# Substitutions in an antibody Fv against SarZ

The target was the HTH-type transcriptional regulator SarZ from Bacilli.

Target sequence: MPNFKDNQPIPLDDHLCFSLYATSRAIQKLYHGGLSECKLTYPQYLVLVALYEHQELTVKKLGALLSLDSGTLTPLLKRLENEGLLTRNRSKSDERVVNVHLTDAGVAKREEANNLPEILVEKSGLSEAEWNQLENLSNKLYENISK

Starting Fv, numbered sequentially along each chain: VH: DVQLQESGPSLVKPSQTLSLTCSVTGDSVGLGQLSWIRKFPGNRLEYMGYVLYGVLIHYNPSLKSRISITRDTSKNQYYLDLNSVTTEDTATYYCANRRLKYWGQGTLVTVSA VL: DIVLTQSPATLSVTPGNSVSLSCRASQSVDTDVHWYQQKSHESPRLLIKYTEFLVSGIPSRFRGRGRGTRFRLSINSVETEDFGMYFCQQNMELPFTFGGGTKLEIK

Predicted starting complex, target first:
């Protein structure tokens, strides 16, 4: 007789990791119209957000902040630099350190996309309490699994 | 480096509106969470409310009818208005951002006749 | 509102000794407790998020533990710069609330 297990694999719809993945992709799709008008992808938008906030970051710090490895981040930065939105400069005192800085065009590009978070809030269908709960649980999960 | 600084009157008369400004420097965060917290004499802290993304607003229910939190993104400033104050509103007022990671220096506001 | 009760109200300690501060919630807050330090004439400083996670730059002599309604902040080998007020805060439900604080002072 074939040996049947007592438990079944968890269906896709019951995986929390898939729910978070699908939600992240839905948010990116929600932003797609505004980002396409600015000629940005979502990862490029996040780079501009981080550099606008921090003014200048090393590539290492930017990768850590955005949870992107260098294999993903370096081509992304090269494209943005070729479009004139940021510059990359090697440190004079340690050439292994690369600093990243927005140009004036990069600052302007970031500002074209200022309304995206408001669109998410408007479309979310979440109450104030539900938004707080989601943010709190997301940050708590991140802290526990990222240690 | 992020810095927050509260400013406004140090003395307010009962029944008036307490109005404070939080100026944010060293960080261009017009859209992040900004909270107001106050510390009473005797070291009791109260979370007054916050604004997130300029559009999600929470006020402590104990203050709901009296409190307003607003912002001006062009000046990188946030505002607290607390109406109809009494002597029980005497406290040191703080603004804080990034889920209370960064705090201003605090400003003491005394409410007395 | 969730009430947080801190004890003791004041704790006197000789530098070099270890201490533990208590925070009790009126209902379960799971692990959603944060700890702050406030020294004289300074703003509060976030020490620990979600019961146990030290904020970057906070010395490892600080340690948090707990779950549900009972939480503790421990300081191994208290340093002179550790004296001041300590507050717990729950972040589980609105309105967010703080404990009444524990004053850590030199014996």

All structures here were modeled, so every effect on binding is a prediction rather than a measurement.

## 1. Heavy-chain valine 55 to isoleucine and histidine 58 to tyrosine

With heavy-chain valine 55 changed to isoleucine and histidine 58 to tyrosine, both in CDR-H2, the mutant was predicted to perform better against the target than the starting design. Ile55 lay against target Glu118 and Val121, as valine had. Tyr58 still rested on target Glu128 but lacked the histidine's hydrogen bonding to it, and heavy-chain Leu31 left target Pro117.

Slightly larger side chains may have fitted this surface more closely, although the contacts did not explain the gain or assign it to either substitution. Both were carried forward, and this mutant became the current lead.

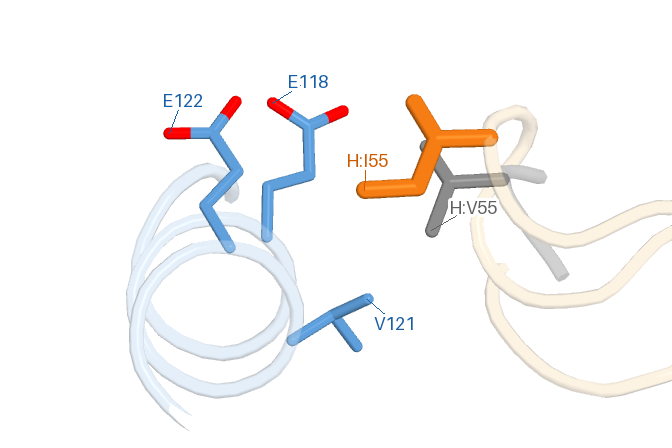
Heavy-chain valine 55 to isoleucine near target Glu118, Val121 and Glu122, with the old side chain gray, the new one orange and target residues blue. The close-ups each come from a single predicted structure, whose polar contacts are dashed; a bond that most other predictions lack is treated as absent in the text.

## 2. Heavy-chain tyrosine 53 to phenylalanine

Heavy-chain tyrosine 53 to phenylalanine, in CDR-H2, neither helped nor hurt predicted binding. Tyrosine had covered target Pro117, Val121 and Trp131, and phenylalanine kept Pro117 and Val121 only. The ring appeared to do the useful work on this nonpolar patch, with little need for the hydroxyl. The current lead was unchanged.

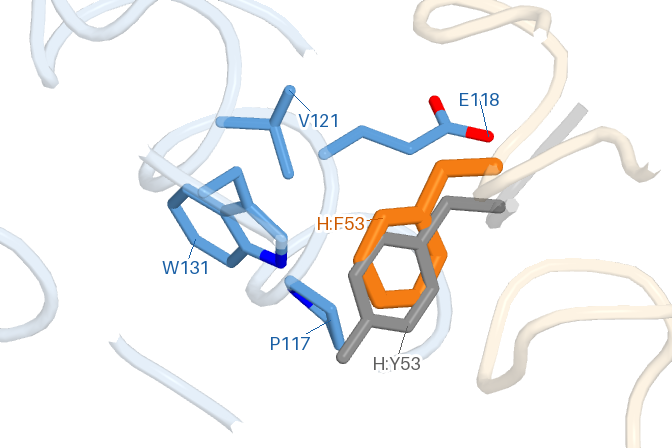
Heavy-chain tyrosine 53 to phenylalanine beside target Pro117, Glu118, Val121 and Trp131.

## 3. Light-chain tyrosine 50 to tryptophan and phenylalanine 96 to tyrosine

For light-chain tyrosine 50 to tryptophan (CDR-L2) with phenylalanine 96 to tyrosine (CDR-L3), the modeled interface bound worse than that of the current lead. Trp50 kept a hydrogen bond to target Asn136 and stayed against Asn139, Lys140 and Glu143, but lost the tyrosine's packing on Asn136 and its bond to that residue's backbone. Tyr96 hydrogen-bonded to target Asn132, which phenylalanine had only grazed.

Heavy-chain Leu52 and Tyr58 also came off target Trp131 and Glu128, respectively. The bulkier indole may have unsettled the fit, but its effect could not be separated from that of Tyr96. Neither was kept.

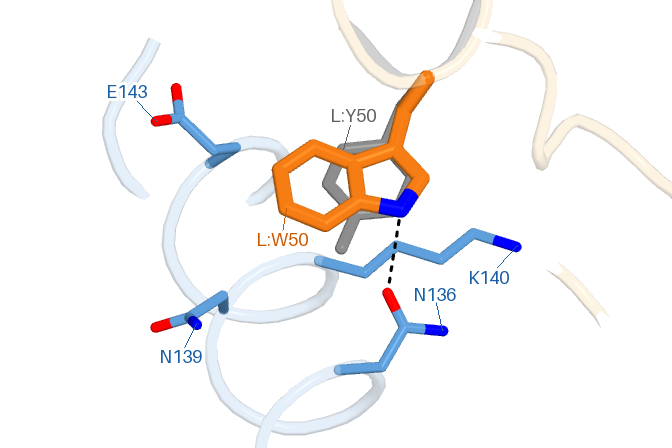
Light-chain tyrosine 50 to tryptophan beside target Asn136, Asn139, Lys140 and Glu143.

## 4. Heavy-chain aspartate 27 to glutamine

The mutant with heavy-chain aspartate 27 changed to glutamine, in CDR-H1, probably bound more strongly than the current lead, according to the prediction. Aspartate had only brushed target Tyr52, Glu53 and Gln55, whereas glutamine settled against Tyr52 and Glu53. A longer, neutral side chain plausibly reached this helix without being repelled by Glu53.

Heavy-chain Leu52 gained contact with target Val121, and heavy-chain Leu56 with target Ser127. Heavy-chain Arg98 switched its salt bridge from target Glu53 to Glu135. This mutant became the current lead.

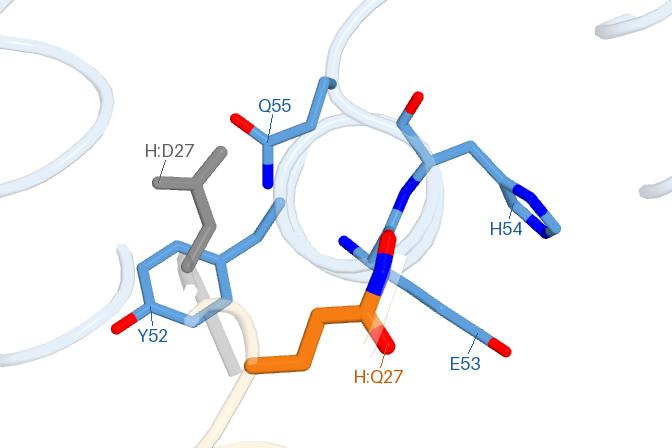
Heavy-chain aspartate 27 to glutamine near target Tyr52, Glu53, His54 and Gln55, with the old binder laid onto the new pose.

## 5. Heavy-chain isoleucine 55 to tryptophan

Changing heavy-chain isoleucine 55 to tryptophan was predicted to weaken recognition of the target relative to the current lead. Tryptophan met the same target residues as isoleucine, Val121 and Glu122, while neighboring heavy-chain Leu56 lost target Ser127. The large ring found no new partner and may have displaced the loop. Isoleucine was retained.

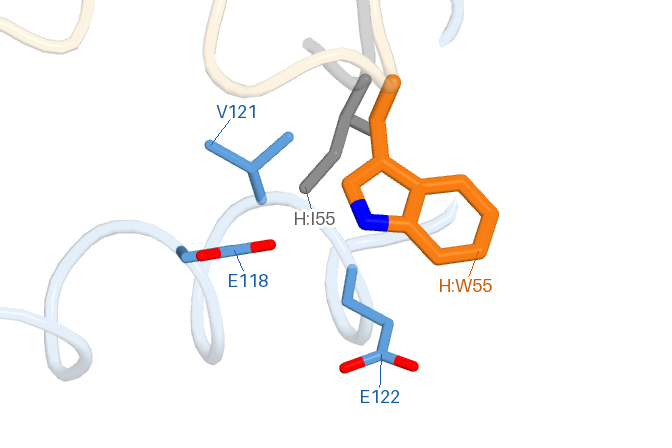
Heavy-chain isoleucine 55 to tryptophan beside target Glu118, Val121 and Glu122.

## 6. Heavy-chain glutamine 33 to lysine

The mutant carrying heavy-chain glutamine 33 to lysine, in CDR-H1, was computed to perform on par with the current lead. Lysine formed a salt bridge with target Glu135, which glutamine had hardly reached. However, heavy-chain Arg98 left Glu135 and returned to target Glu53, and heavy-chain Leu52 and Leu56 lost target Val121 and Ser127, respectively. The new ion pair seemed merely to replace an existing one, and it was not kept.

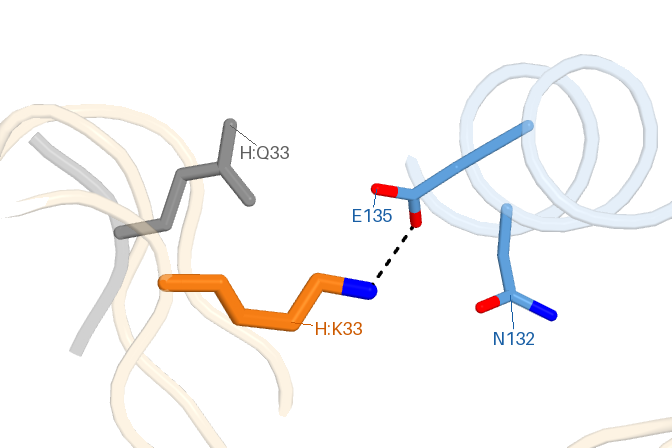
Heavy-chain glutamine 33 to lysine near target Asn132 and Glu135.

## 7. Heavy-chain glutamine 27 to aspartate and light-chain threonine 31 to serine

Heavy-chain glutamine 27 to aspartate, together with light-chain threonine 31 to serine in CDR-L1, hurt predicted binding relative to the current lead. Asp27 gave up target Tyr52 and Glu53 and held no lasting contact. The contacts that heavy-chain Leu52, Leu56 and Arg98 had gained in mutant 4 disappeared, and Arg98 went back to Glu53.

Light-chain Ser31 skimmed target Lys140, much as threonine had. Given mutant 4, restoring the acid was the likelier cause, though serine was not tested alone. Neither substitution was kept.

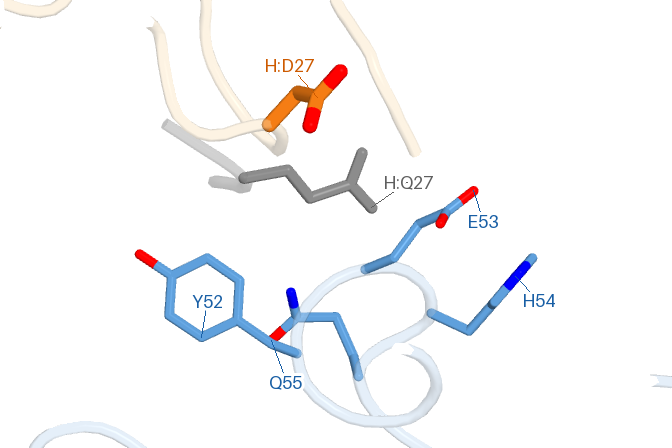
Heavy-chain glutamine 27 to aspartate near target Tyr52, Glu53, His54 and Gln55.

## 8. Heavy-chain tyrosine 102 to phenylalanine and light-chain leucine 94 to phenylalanine

With heavy-chain tyrosine 102 (CDR-H3) and light-chain leucine 94 (CDR-L3) both changed to phenylalanine, the modeled interface bound far worse than that of the current lead. Removing the Tyr102 hydroxyl removed a hydrogen bond to target Glu53. Leu94 had rested on target Asn132, and neither phenylalanine stayed in contact with the target.

CDR-H2 contacts also rearranged: heavy-chain Tyr50 traded its hydrogen bond with the target Glu128 backbone for one with Asn132, and heavy-chain Leu52 left target Val121. The missing hydroxyl, a poorly fitting ring at light-chain position 94, or both could have been responsible. The current lead stood.

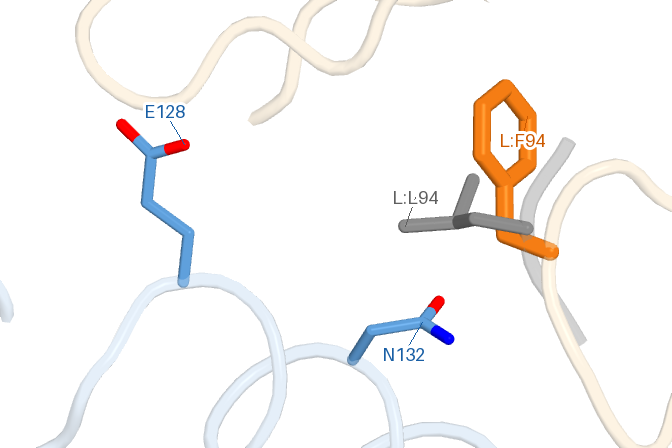
Light-chain leucine 94 to phenylalanine near target Glu128 and Asn132.

## 9. Heavy-chain leucine 56 to threonine and light-chain phenylalanine 96 to leucine

The mutant combining heavy-chain leucine 56 to threonine with light-chain phenylalanine 96 to leucine was expected to bind less strongly than the current lead. Leu56 had spanned target Val121, Ser127, Glu128 and Trp131, but the shorter, more polar threonine reached only Glu128. Light-chain Leu96 lost the phenylalanine's contact with target Asn132, and heavy-chain Tyr50 lost its bond to the Glu128 backbone. Both substitutions removed nonpolar bulk, so either may have loosened the fit. Both were discarded.

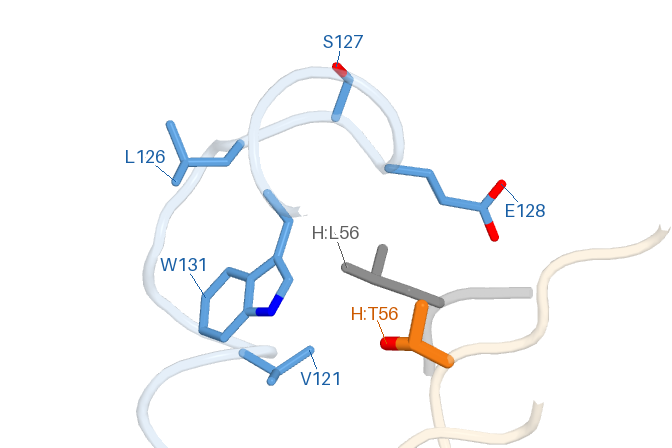
Heavy-chain leucine 56 to threonine beside target Val121, Leu126, Ser127, Glu128 and Trp131.

## 10. Light-chain aspartate 30 to glutamine and threonine 31 to glutamate

When light-chain aspartate 30 was changed to glutamine and threonine 31 to glutamate, both in CDR-L1, predicted recognition deteriorated relative to the current lead. The salt bridge from Asp30 to target Lys140 became a neutral hydrogen bond. Glu31, like threonine, made only a glancing contact with that lysine. The loop kept its net charge, which suggested that the placement of the acid mattered. Neither substitution was kept.

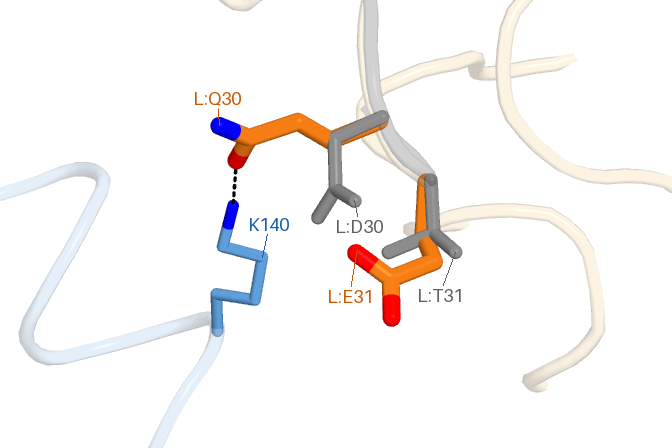
Light-chain aspartate 30 to glutamine and threonine 31 to glutamate beside target Lys140.

## 11. Light-chain phenylalanine 53 to glutamine

The mutant with light-chain phenylalanine 53 changed to glutamine, in CDR-L2, was predicted to perform far worse than the current lead. The ring had lain across target Glu143, Asn144 and Lys147, which glutamine only skimmed. Light-chain Asp32 also lost its packing on target Lys140, while light-chain Tyr50 lost packing and Asn91 a backbone hydrogen bond at target Asn136.

Although the target residues under Phe53 were polar, their carbon atoms apparently offered a good seat for a flat ring, which may have steadied the neighboring contacts. Phenylalanine was retained.

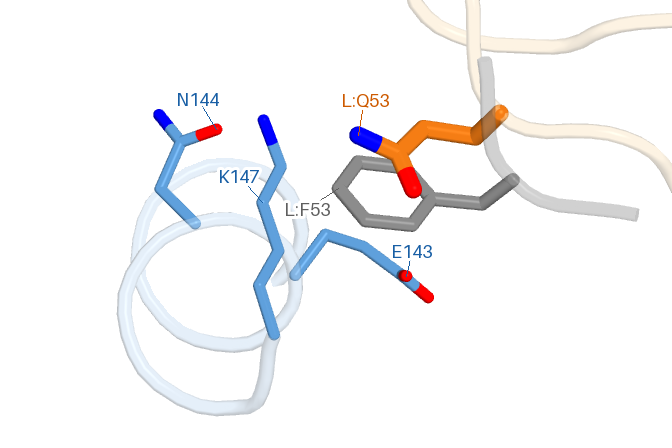
Light-chain phenylalanine 53 to glutamine beside target Glu143, Asn144 and Lys147.

## 12. Heavy-chain leucine 52 to arginine and light-chain tyrosine 50 to arginine

Heavy-chain leucine 52 to arginine, paired with light-chain tyrosine 50 to arginine, severely hurt predicted binding relative to the current lead. The complex could not be modeled reliably, so the new contacts were unknown.

Leu52 had sat on nonpolar target Val121 and Trp131, an unlikely home for a charge. Light-chain Tyr50 had hydrogen-bonded to target Asn136 and lain along the helix to Glu143, where an arginine would approach the like charge of Lys140. Either substitution might have been enough, and neither was kept.

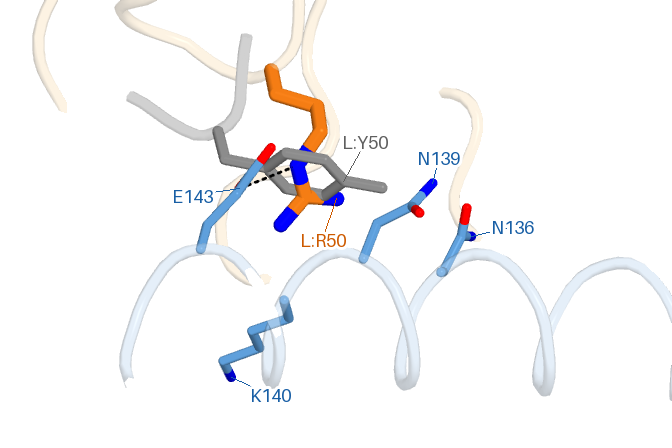
Light-chain tyrosine 50 to arginine with target Asn136, Asn139, Lys140 and Glu143.

## 13. Light-chain lysine 49 to tyrosine and phenylalanine 53 to aspartate

For light-chain lysine 49 to tyrosine, in the framework, with phenylalanine 53 to aspartate, the computed interface bound far worse than that of the current lead. No trustworthy binding orientation emerged. Tyrosine could not reproduce the salt bridge from Lys49 to target Glu143, and aspartate would put a negative charge near that glutamate in place of the ring. The result agreed with mutant 11 without isolating either substitution. The current lead stood.

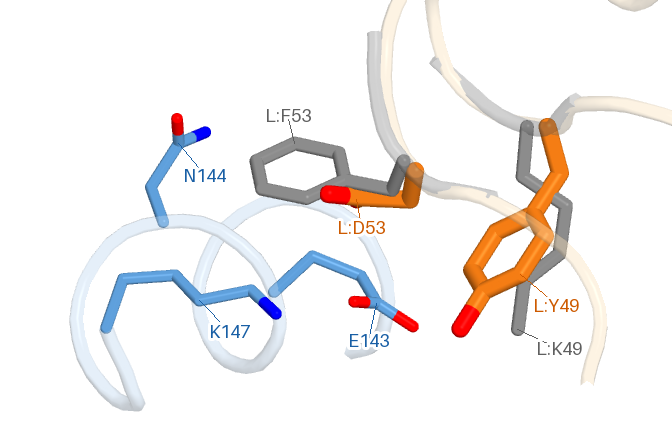
Light-chain phenylalanine 53 to aspartate and lysine 49 to tyrosine near target Glu143, Asn144 and Lys147, with the mutant laid onto the earlier design's pose.

## 14. Light-chain asparagine 91 to glycine

The mutant with light-chain asparagine 91 changed to glycine, in CDR-L3, was expected to bind about as strongly as the current lead. Hydrogen bonding to target Asn136 gave way to a faint contact. Those bonds may have added little because water can satisfy the same groups, or because light-chain Asp32 and Tyr50 also held Asn136. Glycine was not adopted.

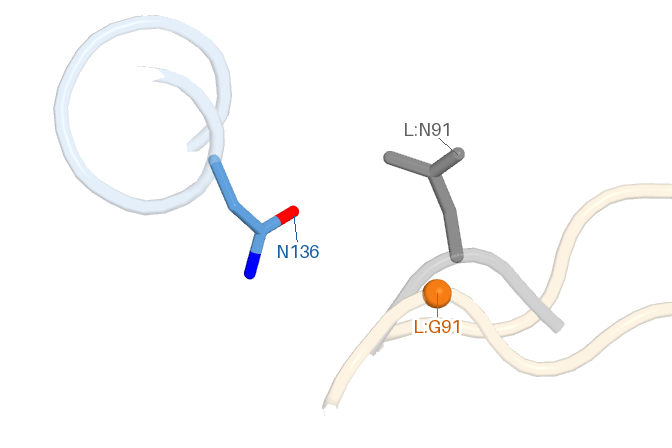
Light-chain asparagine 91 to glycine beside target Asn136.

## 15. Heavy-chain tyrosine 53 to phenylalanine and arginine 98 to serine

With heavy-chain tyrosine 53 changed to phenylalanine and arginine 98 (CDR-H3) to serine, recognition was predicted to improve over the current lead. Phe53 covered target Pro117, Glu118 and Val121, just as tyrosine had. Ser98 scarcely reached target Glu135, giving up the arginine's salt bridge there and its hydrogen bond to target Asn132.

Phe53 alone had made no difference in mutant 2, which hinted at a role for serine, but that comparison used an earlier lead. The contacts did not explain the gain, although a long arginine may have been costly to hold in place. Both substitutions were carried forward.

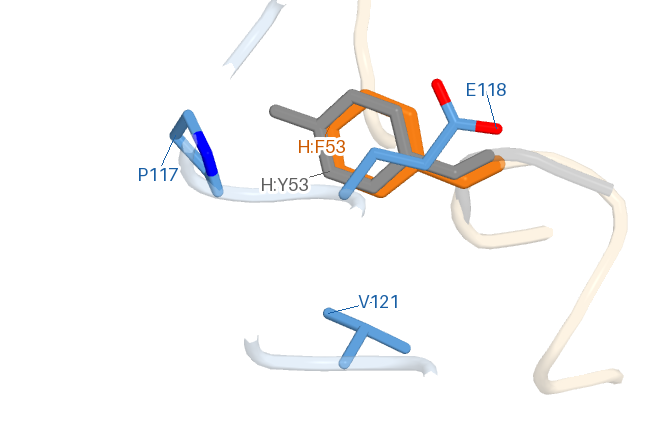
Heavy-chain tyrosine 53 to phenylalanine beside target Pro117, Glu118 and Val121.

## The final design

Mutant 15 was the best design overall and was predicted to bind far better than the start, with moderate confidence in its interface. It carried heavy-chain Gln27, Phe53, Ile55, Tyr58 and Ser98 with the original light chain.

Final sequence: VH: DVQLQESGPSLVKPSQTLSLTCSVTGQSVGLGQLSWIRKFPGNRLEYMGYVLFGILIYYNPSLKSRISITRDTSKNQYYLDLNSVTTEDTATYYCANSRLKYWGQGTLVTVSA VL: DIVLTQSPATLSVTPGNSVSLSCRASQSVDTDVHWYQQKSHESPRLLIKYTEFLVSGIPSRFRGRGRGTRFRLSINSVETEDFGMYFCQQNMELPFTFGGGTKLEIK

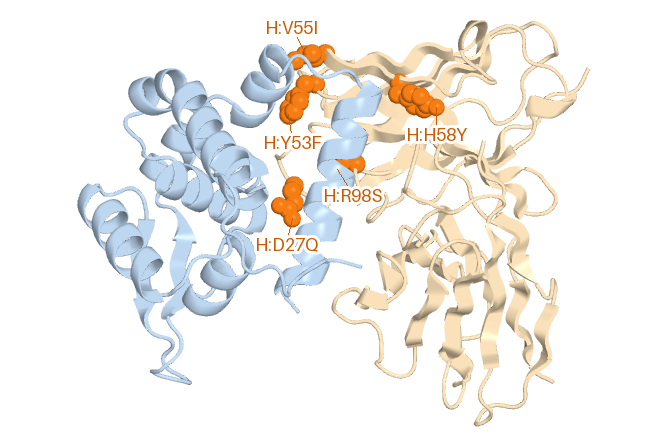
The final complex, with the target pale blue, the binder pale orange and side chains that differ from the start shown as orange spheres.

## What the predictions favored against SarZ

On the heavy chain, the predictions favored nonpolar side chains over target Pro117, Val121 and Trp131: Leu52, a ring at 53, isoleucine rather than tryptophan at 55, and Leu56, with Tyr58 alongside on target Glu128. Near target Glu53, they preferred neutral glutamine to aspartate at heavy-chain position 27, although heavy-chain Val29 made that contact in the final model. Framework Arg71 paired with target Glu118 but was never varied.

On the light chain, they favored aromatic Tyr50 and Phe53 along the target surface from Asn136 to Lys147, with Phe53 having the clearest individual support. The favored designs also had acids at positions 30 and 32 facing target Lys140, Lys49 facing Glu143, and Leu94 and Phe96 on Asn132.

The main thing to avoid was putting polar or charged residues at these packing positions. Losing the heavy-chain Tyr102 hydroxyl or enlarging light-chain position 50 or 94 also looked risky, though each was tested only alongside another substitution. Extra polar contacts were no guarantee of better predicted binding: a new salt bridge to target Glu135 brought no gain, and those made by heavy-chain His58, heavy-chain Arg98 and light-chain Asn91 appeared dispensable.